# Editing a nanobody against holo-[acyl-carrier-protein] synthase

The target is holo-[acyl-carrier-protein] synthase from *Abyssicoccus albus*.

Target sequence: MIVGVGTDITTVSRFERIIEKNARFAAKILTPSELSVYNDKKGMNQLQYLAGRFAVKEAVAKAFGTGIGELNFQHIECLNNELGAPIVNVINNRIDSRYHNLMIHASISHNEDQVVAFVVIEEECVE

Starting nanobody, numbered sequentially along its chain: QVQLQESGGGLVQAGGSLRLSCAASGNPVSKNNMGWYRQAPGKEREFVAAIFRDDSTYYADSVKGRFTISRDNAKNTVYLQMNSLKPEDTAVYYCASLNNGYWGQGTQVTVSS

This is the structural model for those sequences.
Amino acid sequence: MIVGVGTDITTVSRFERIIEKNARFAAKILTPSELSVYNDKKGMNQLQYLAGRFAVKEAVAKAFGTGIGELNFQHIECLNNELGAPIVNVINNRIDSRYHNLMIHASISHNEDQVVAFVVIEEECVE
Amino acid sequence: QVQLQESGGGLVQAGGSLRLSCAASGNPVSKNNMGWYRQAPGKEREFVAAIFRDDSTYYADSVKGRFTISRDNAKNTVYLQMNSLKPEDTAVYYCASLNNGYWGQGTQVTVSS
């Protein structure tokens, strides 16, 4: 059963200006593991990665629909499997049953200057 | 109901090895993306390793080359083999079912110098 849907679109070049003004911005958005991947990238690929992670985390928050004001960018981690598919996990310092039995599906697409993320939250049906 | 139970933690000297186990019930580990996280006192929970449904793996830079994640589908269990342990690996280690937010209660690993 689908319990939430979220989408976010953002402009990649926006992040170039943001990083120029605030060198710590990427570290505020990205978890340590994501930041490691970001730091290994260069130029436009680096900006697209940051924009993509920002977009998917915004889309996750939208898909949960509110009431998770304590959930921030550091509480959402997006890794990639070998095929490049995004794998999203909600990390928090507390056990929170609201995130149990929910499957988070994400897709990220980009062109030269736009990134879109699409998130579906599915409640796992107990057979 | 999905339940995850970690075991295999303990006290070990630096340079030593431990193997953590995560026994799952409710969902097959073969059909889920599974991972290990850890949390040291006073710090945020951090990623350690993942094994994805397609059997590919991903490791945090701090453990790459020393830790190996694997699974045994017949036992519905995920493992974390930890070699060349360092004092900075000291933490509570949590098993997680990624995407669906299930966590174990954690197992303590303490690496003494």
């Amino acid at each position: 059963m689908i319990v939430g849907v979220g989408t976010d679109i953002t402009t990649v070049s926006r992040f170039e200006r943001i990083i120029e003004k605030n060198a710590r911005f990427a570290a505020k958005i990205l978890t340590p593991s994501e930041l490691s991947v970001y730091n290994d990238k260069k130029g436009m690929n680096q900006l697209q990665y940051l924009a993509g992670r920002f977009a998917v985390k915004e889309a996750v928050a939208k898909a949960f629909g509110t009431g998770i004001g304590e959930l921030n960018f550091q509480h959402i981690e997006c890794l990639n499997n070998e095929l490049g598919a995004p794998i999203v996990n909600v990390i928090n310092n507390r056990i929170d049953s609201r995130y149990h039995n929910l499957m988070i599906h994400a897709s990220i697409s980009h062109n030269e200057d736009q990134v879109v993320a699409f998130v579906v939250i599915e409640e796992e049906c107990v057979e | 109901q999905v339940q995850l139970q970690e075991s295999g933690g303990g006290l070990v000297q630096a340079g030593g090895s431990l193997r953590l186990s995560c026994a799952a019930s409710g969902n097959p580990v073969s059909k889920n993306n599974m991972g290990w996280y850890r949390q040291a006192p006073g710090k945020e929970r951090e990623f350690v390793a993942a094994i994805f449904r397609d059997d590919s793996t991903y490791y945090a830079d701090s453990v790459k080359g020393r830790f190996t994640i694997s699974r045994d589908n017949a036992k519905n269990t995920v493992y974390l083999q930890m070699n060349s342990l360092k004092p900075e690996d000291t933490a509570v280690y949590y098993c997680a079912s990624l995407n669906n937010g299930y966590w174990g209660q954690g197992t303590q690993v303490t690496v003494s110098s």

All structures and binding outcomes here are predictions from modelled complexes, not measurements.

## Trial 1

Problem: What does shortening a hydrophobic side chain in the binder's CDR3 loop, p.Leu98Val, do?

Solution: Predicted binding is reduced, so the starting design remains the template. Leu98 rests against target strand residues Ile87 and Asn89, whereas the variant cannot be placed reliably. Valine may be too short to reach that surface.

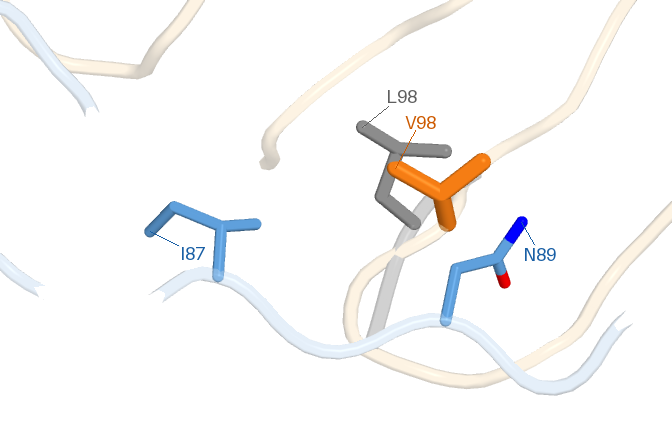
The p.Leu98Val edit beside target Ile87 and Asn89, with the old side chain gray, the new one orange and target residues blue. Each close-up shows one of several predicted models, with close polar atoms joined by dashes; a bond that most other predictions lack is treated as absent in the text.

## Trial 2

Problem: How does a larger aromatic ring in CDR2, p.Phe52Trp, fare?

Solution: The variant is a far better predicted binder and becomes the template. Phe52 lies against target Asn80, Asn81 and Ile87. Tryptophan keeps the Asn81 and Ile87 packing, reaches target Leu79 and hydrogen-bonds to the Asn80 backbone. Its broad ring and NH group plausibly suit this partly hydrophobic, partly polar patch.

The pose also shifts, so the gain may not be purely local. Among other changes, binder Asn33 trades packing against target Ile87 for a hydrogen bond to Asn89, and binder Asn27 loses its bond to target Glu124.

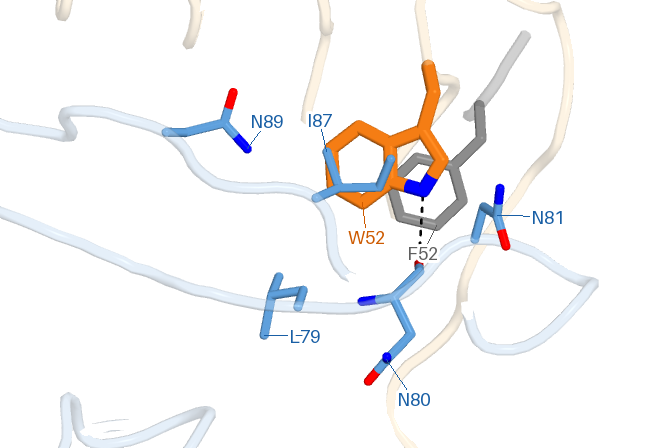
The p.Phe52Trp edit among target Leu79, Asn80, Asn81 and Ile87.

## Trial 3

Problem: What follows from combining p.Trp52Met, p.Ser56Arg and p.Thr57Leu in CDR2 with p.Tyr102Leu in CDR3?

Solution: The set is predicted to be severely damaging and is dropped. In the template, Trp52 covers the target's Leu79 patch, Ser56 and Thr57 engage target Glu82, and Tyr102 grazes target Asn93 and His100. No dependable pose emerges for the variant. Leucine cannot replace the hydrogen bonding of the Thr57 hydroxyl, but no single edit can be blamed.

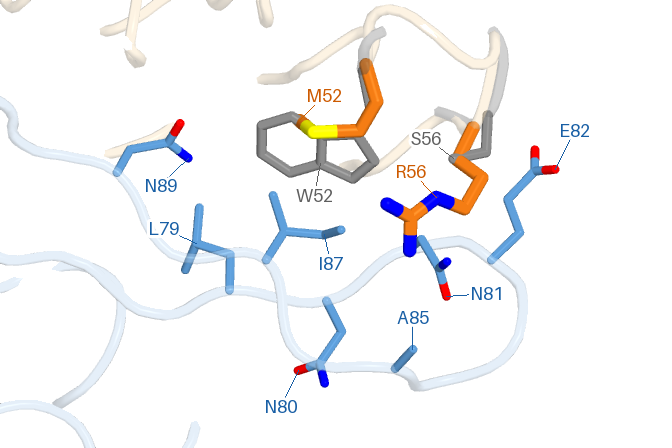
The p.Trp52Met and p.Ser56Arg edits near target Leu79, Asn81, Glu82 and Ile87.

## Trial 4

Problem: Does reversing a CDR2 charge with p.Asp54Arg matter?

Solution: Predicted binding is essentially unchanged, and the template stays. Asp54 only brushes target Asn81, and arginine finds no lasting partner, suggesting that charge here matters little in this pose.

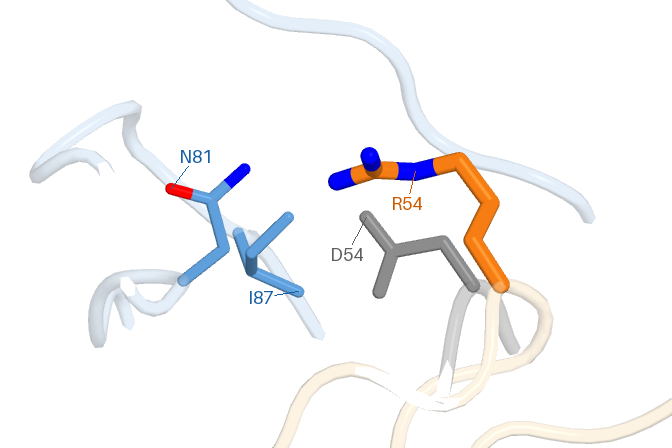
The p.Asp54Arg edit with target Asn81 and Ile87.

## Trial 5

Problem: What about an aromatic residue at the same position, p.Asp54Tyr?

Solution: This is a poorer predicted binder and is not kept. The faint contact with target Asn81 gives way to no steady contact, while binder Asn100 gains a backbone hydrogen bond to target His100. These contacts do not explain the decline.

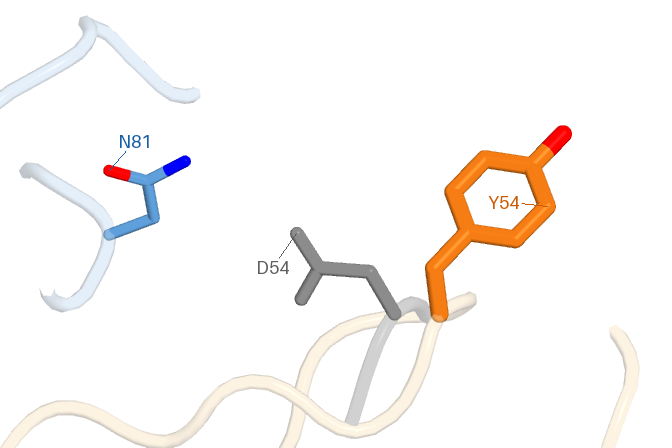
The p.Asp54Tyr edit beside target Asn81.

## Trial 6

Problem: How does the binder respond to p.Ser56Ala in CDR2 plus p.Leu98Val, p.Gly101Gln and p.Tyr102Phe in CDR3?

Solution: Predicted binding is greatly reduced, and the template stands. Ser56 and Leu98 normally meet target Glu82 and Asn89 respectively, Gly101 bonds backbone to backbone with target Asn93, and Tyr102 makes only light contact. The variant's placement is uncertain. Valine was already unfavorable in the starting design, and losing glycine may strain the loop, but the effects cannot be separated.

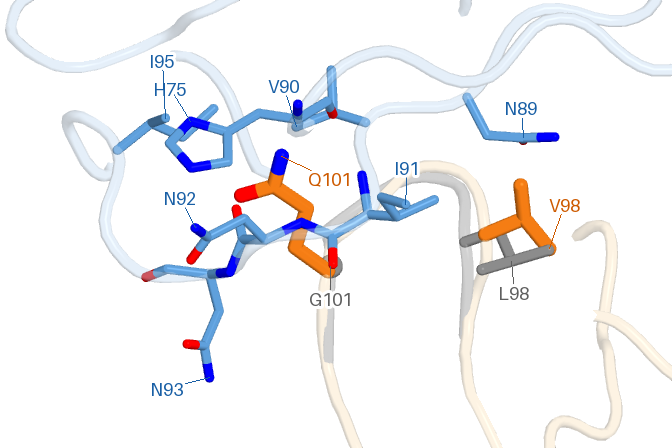
The p.Gly101Gln and p.Leu98Val edits near target Asn89, Ile91 and Asn93.

## Trial 7

Problem: What does the CDR2 edit p.Trp52Met do alone?

Solution: It is predicted to be tolerated, with no clear gain, so Trp52 stays. Methionine retains target Ile87 but gives up Leu79, Asn80 and Asn81, and neighboring binder residues lose some contacts with target Glu82 and Asn80. New contacts may compensate: binder Asn32 engages target Asn101, and binder Asn33 meets target Met103. An aromatic ring thus seems dispensable, and this edit alone does not account for trial 3.

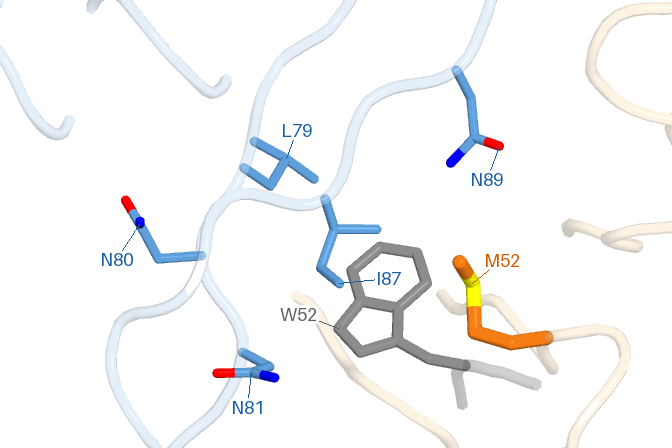
The p.Trp52Met edit among target Leu79, Asn80, Asn81 and Ile87.

## Trial 8

Problem: What comes of p.Asn27Ile in CDR1, p.Arg53Lys and p.Ser56Phe in CDR2, and p.Asn99Val in CDR3?

Solution: The result is a much poorer predicted binder and is set aside. In the template, Arg53 forms a salt bridge with target Glu124 and Ser56 sits against target Glu82, while Asn27 and Asn99 only skim the surface. The variant has no trustworthy pose. Crowding at position 56 or a disturbed salt bridge could contribute, though neither is isolated here.

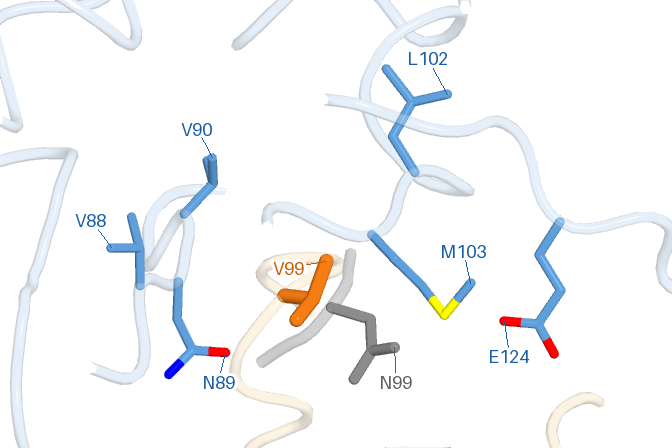
The p.Asn99Val edit near target Val88, Asn89, Leu102 and Met103.

## Trial 9

Problem: What happens when a CDR2 ring becomes a charged chain, p.Tyr58Lys?

Solution: Predicted binding falls sharply, so Tyr58 is retained. Its ring lies against target Leu79 and Asn80, and with lysine the complex cannot be modelled with confidence. A flexible, charged chain is probably a poor cover for the target's leucine.

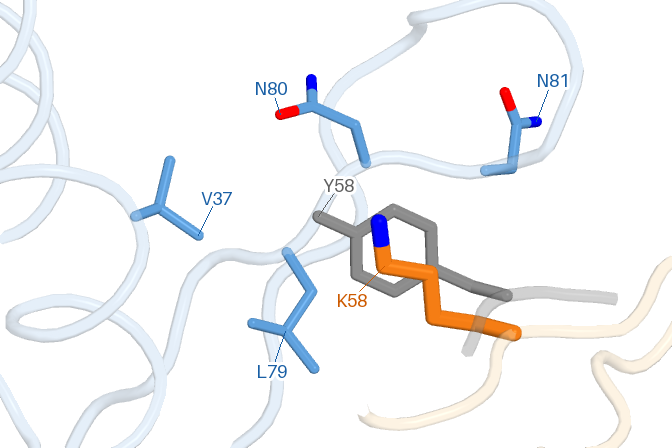
The p.Tyr58Lys edit with target Val37, Leu79, Asn80 and Asn81.

## Trial 10

Problem: How do p.Asn27Gly in CDR1, p.Trp52Phe and p.Arg53Ile in CDR2, and p.Leu98Lys in CDR3 fare together?

Solution: They are predicted to be highly damaging and are discarded. No reliable arrangement is found. The set undoes trial 2, removes the charge that pairs with target Glu124 and puts lysine where leucine meets target Asn89. Any of these could matter, whereas binder Asn27 has only glancing contacts to lose.

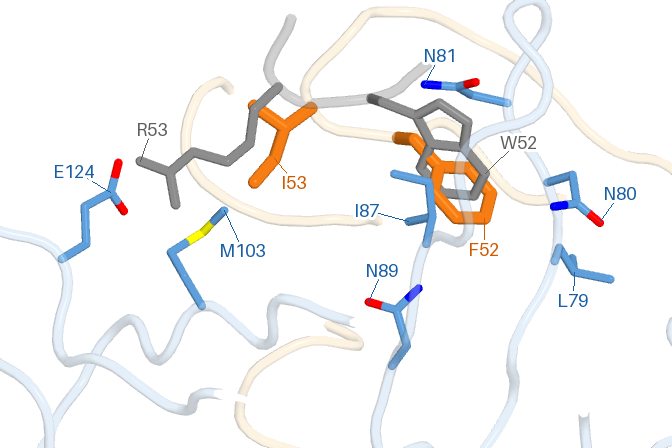
The p.Trp52Phe and p.Arg53Ile edits near target Leu79, Ile87, Met103 and Glu124.

## Trial 11

Problem: What is the effect of the charge-preserving CDR2 edit p.Arg53Lys alone?

Solution: Predicted binding is reduced, and Arg53 stays. Arginine leans on target Met103 and pairs with Glu124. Lysine loses the salt bridge and hardly reaches Met103, although binder Asn100 gains a backbone hydrogen bond to target His100. Arginine's reach and flat guanidinium group appear to matter beyond its charge.

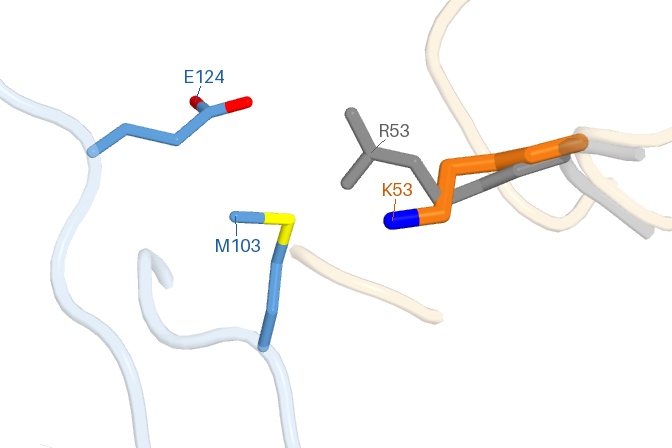
The p.Arg53Lys edit beside target Met103 and Glu124.

## Trial 12

Problem: Does p.Tyr102Met, at the end of CDR3, make a difference?

Solution: Predicted binding is about the same, leaving the template as it is. Tyrosine only grazes target Asn93 and His100, and methionine holds no steady contact, while binder Asn99 and Asn100 gain hydrogen bonds to target Asn101. The ring seems to contribute little in this pose.

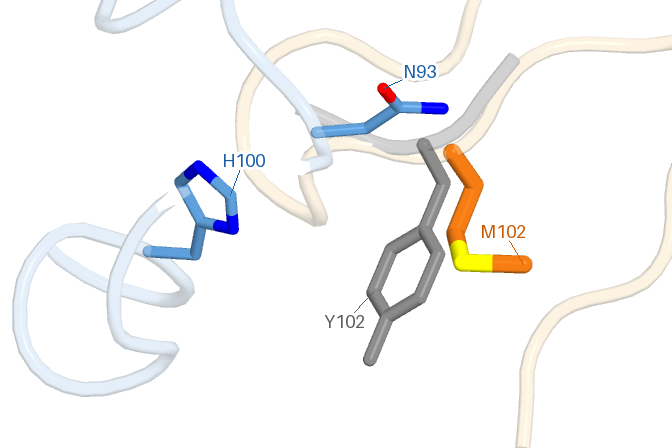
The p.Tyr102Met edit with target Asn93 and His100.

## Trial 13

Problem: What does swapping a CDR3 amide for a hydrophobic side chain, p.Asn100Leu, do?

Solution: The edit is predicted to be advantageous and enters the template. Asn100 rests on target His100, whereas leucine lies against target Asn101 and Glu124 and bonds backbone to backbone with Asn101. Binder Asn99 also gains a backbone bond to target Leu102 and packing against Met103, while binder Glu44 leaves target Pro32. Leucine's side chain cannot hydrogen-bond, so it may help by seating the loop for backbone pairing.

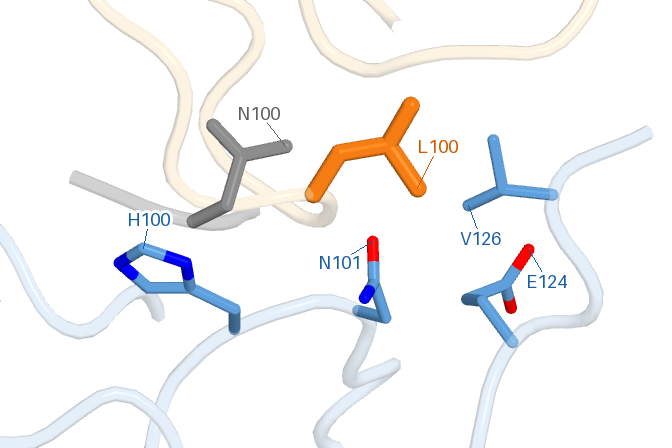
The p.Asn100Leu edit among target His100, Asn101, Glu124 and Val126.

## Trial 14

Problem: What results from p.Asn27Gly and p.Asn32Lys in CDR1, p.Asp54Arg in CDR2, and p.Ser97Gly in CDR3?

Solution: Predicted binding is improved, and all four edits join the template. Where Asp54 brushed target Asn81, Arg54 lies against target Glu82 and Leu83 and makes a backbone hydrogen bond to Glu82. Gly97 newly grazes target Asn89, Gly27 loses faint contact with the target's C-terminus, and position 32 still has no steady partner.

The pose shifts, bringing binder Gln39 to target Asn93 and binder Glu44 to target His75. Binder Trp52 trades its hydrogen bond to target Asn80 for packing, and binder Arg53 leaves target Met103. Arg54 alone was neutral in trial 4, so the credit belongs to the combination.

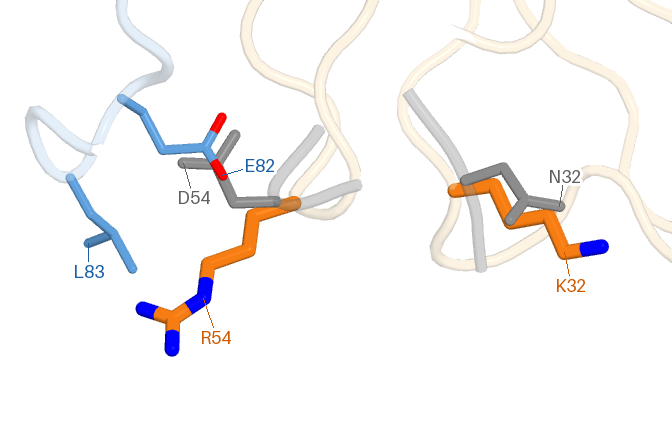
The p.Asp54Arg and p.Asn32Lys edits, shown with target Glu82 and Leu83.

## Trial 15

Problem: How does a larger, nonpolar residue in CDR2, p.Ser56Leu, fare?

Solution: It gives a far poorer predicted binder, so serine remains. Ser56 nestles against target Glu82 and hydrogen-bonds to it, while the variant has no convincing pose. Leucine lacks the hydroxyl and probably crowds this acidic loop residue.

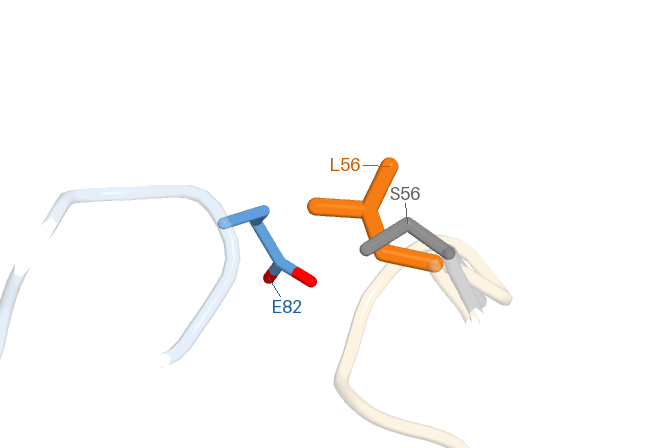
The p.Ser56Leu edit beside target Glu82.

## Trial 16

Problem: What does p.Asn99Leu do in CDR3?

Solution: It is predicted to be strongly damaging and is not adopted. Asn99 touches target Ile87, bonds through its backbone to target Asn89 and Ile104, and uses its side chain to bond to the Ile104 backbone. The variant cannot be positioned reliably. Leucine is similar in size but lacks the amide, which may anchor the loop to the target's strand.

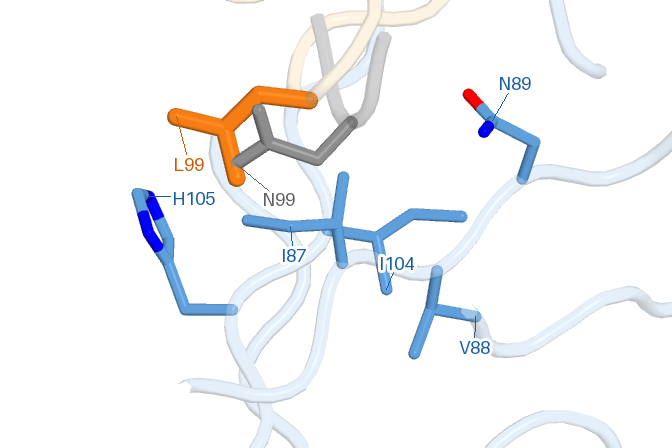
The p.Asn99Leu edit near target Ile87, Asn89 and Ile104.

## The final design

The best design comes from trial 14 and carries p.Asn27Gly, p.Asn32Lys, p.Phe52Trp, p.Asp54Arg, p.Ser97Gly and p.Asn100Leu. It is a far better predicted binder than the start, with a confidently modelled interface.

Final sequence: QVQLQESGGGLVQAGGSLRLSCAASGGPVSKKNMGWYRQAPGKEREFVAAIWRRDSTYYADSVKGRFTISRDNAKNTVYLQMNSLKPEDTAVYYCAGLNLGYWGQGTQVTVSS

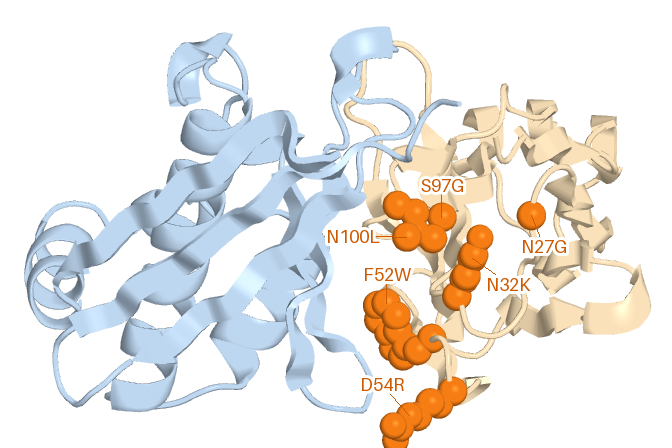
The final complex, with the target pale blue, the binder pale orange and side chains that differ from the start as orange spheres.

## What does this target want from a binder?

In CDR2, the predictions favor tryptophan at position 52 over the target's Leu79 and Ile87 patch, with methionine tolerated and phenylalanine much poorer. They also favor arginine at 53, tyrosine at 58 and a small, polar serine at 56 beside target Glu82. Arg54 is favored only as part of a combination.

In CDR3, they favor leucine at 98 against target Asn89, asparagine at 99 bonding to the target's Ile104 backbone, and leucine at 100, which finally rests on target Met103. Framework residues Tyr37, Gln39, Glu44, Phe47, Asp61 and Trp103 extend the binder's interface, but their preferences are untested.

The single edits to avoid, on these predictions, are lysine at 53 or 58, tyrosine at 54, valine at 98, and leucine in place of the hydrogen-bonding side chains at 56 and 99.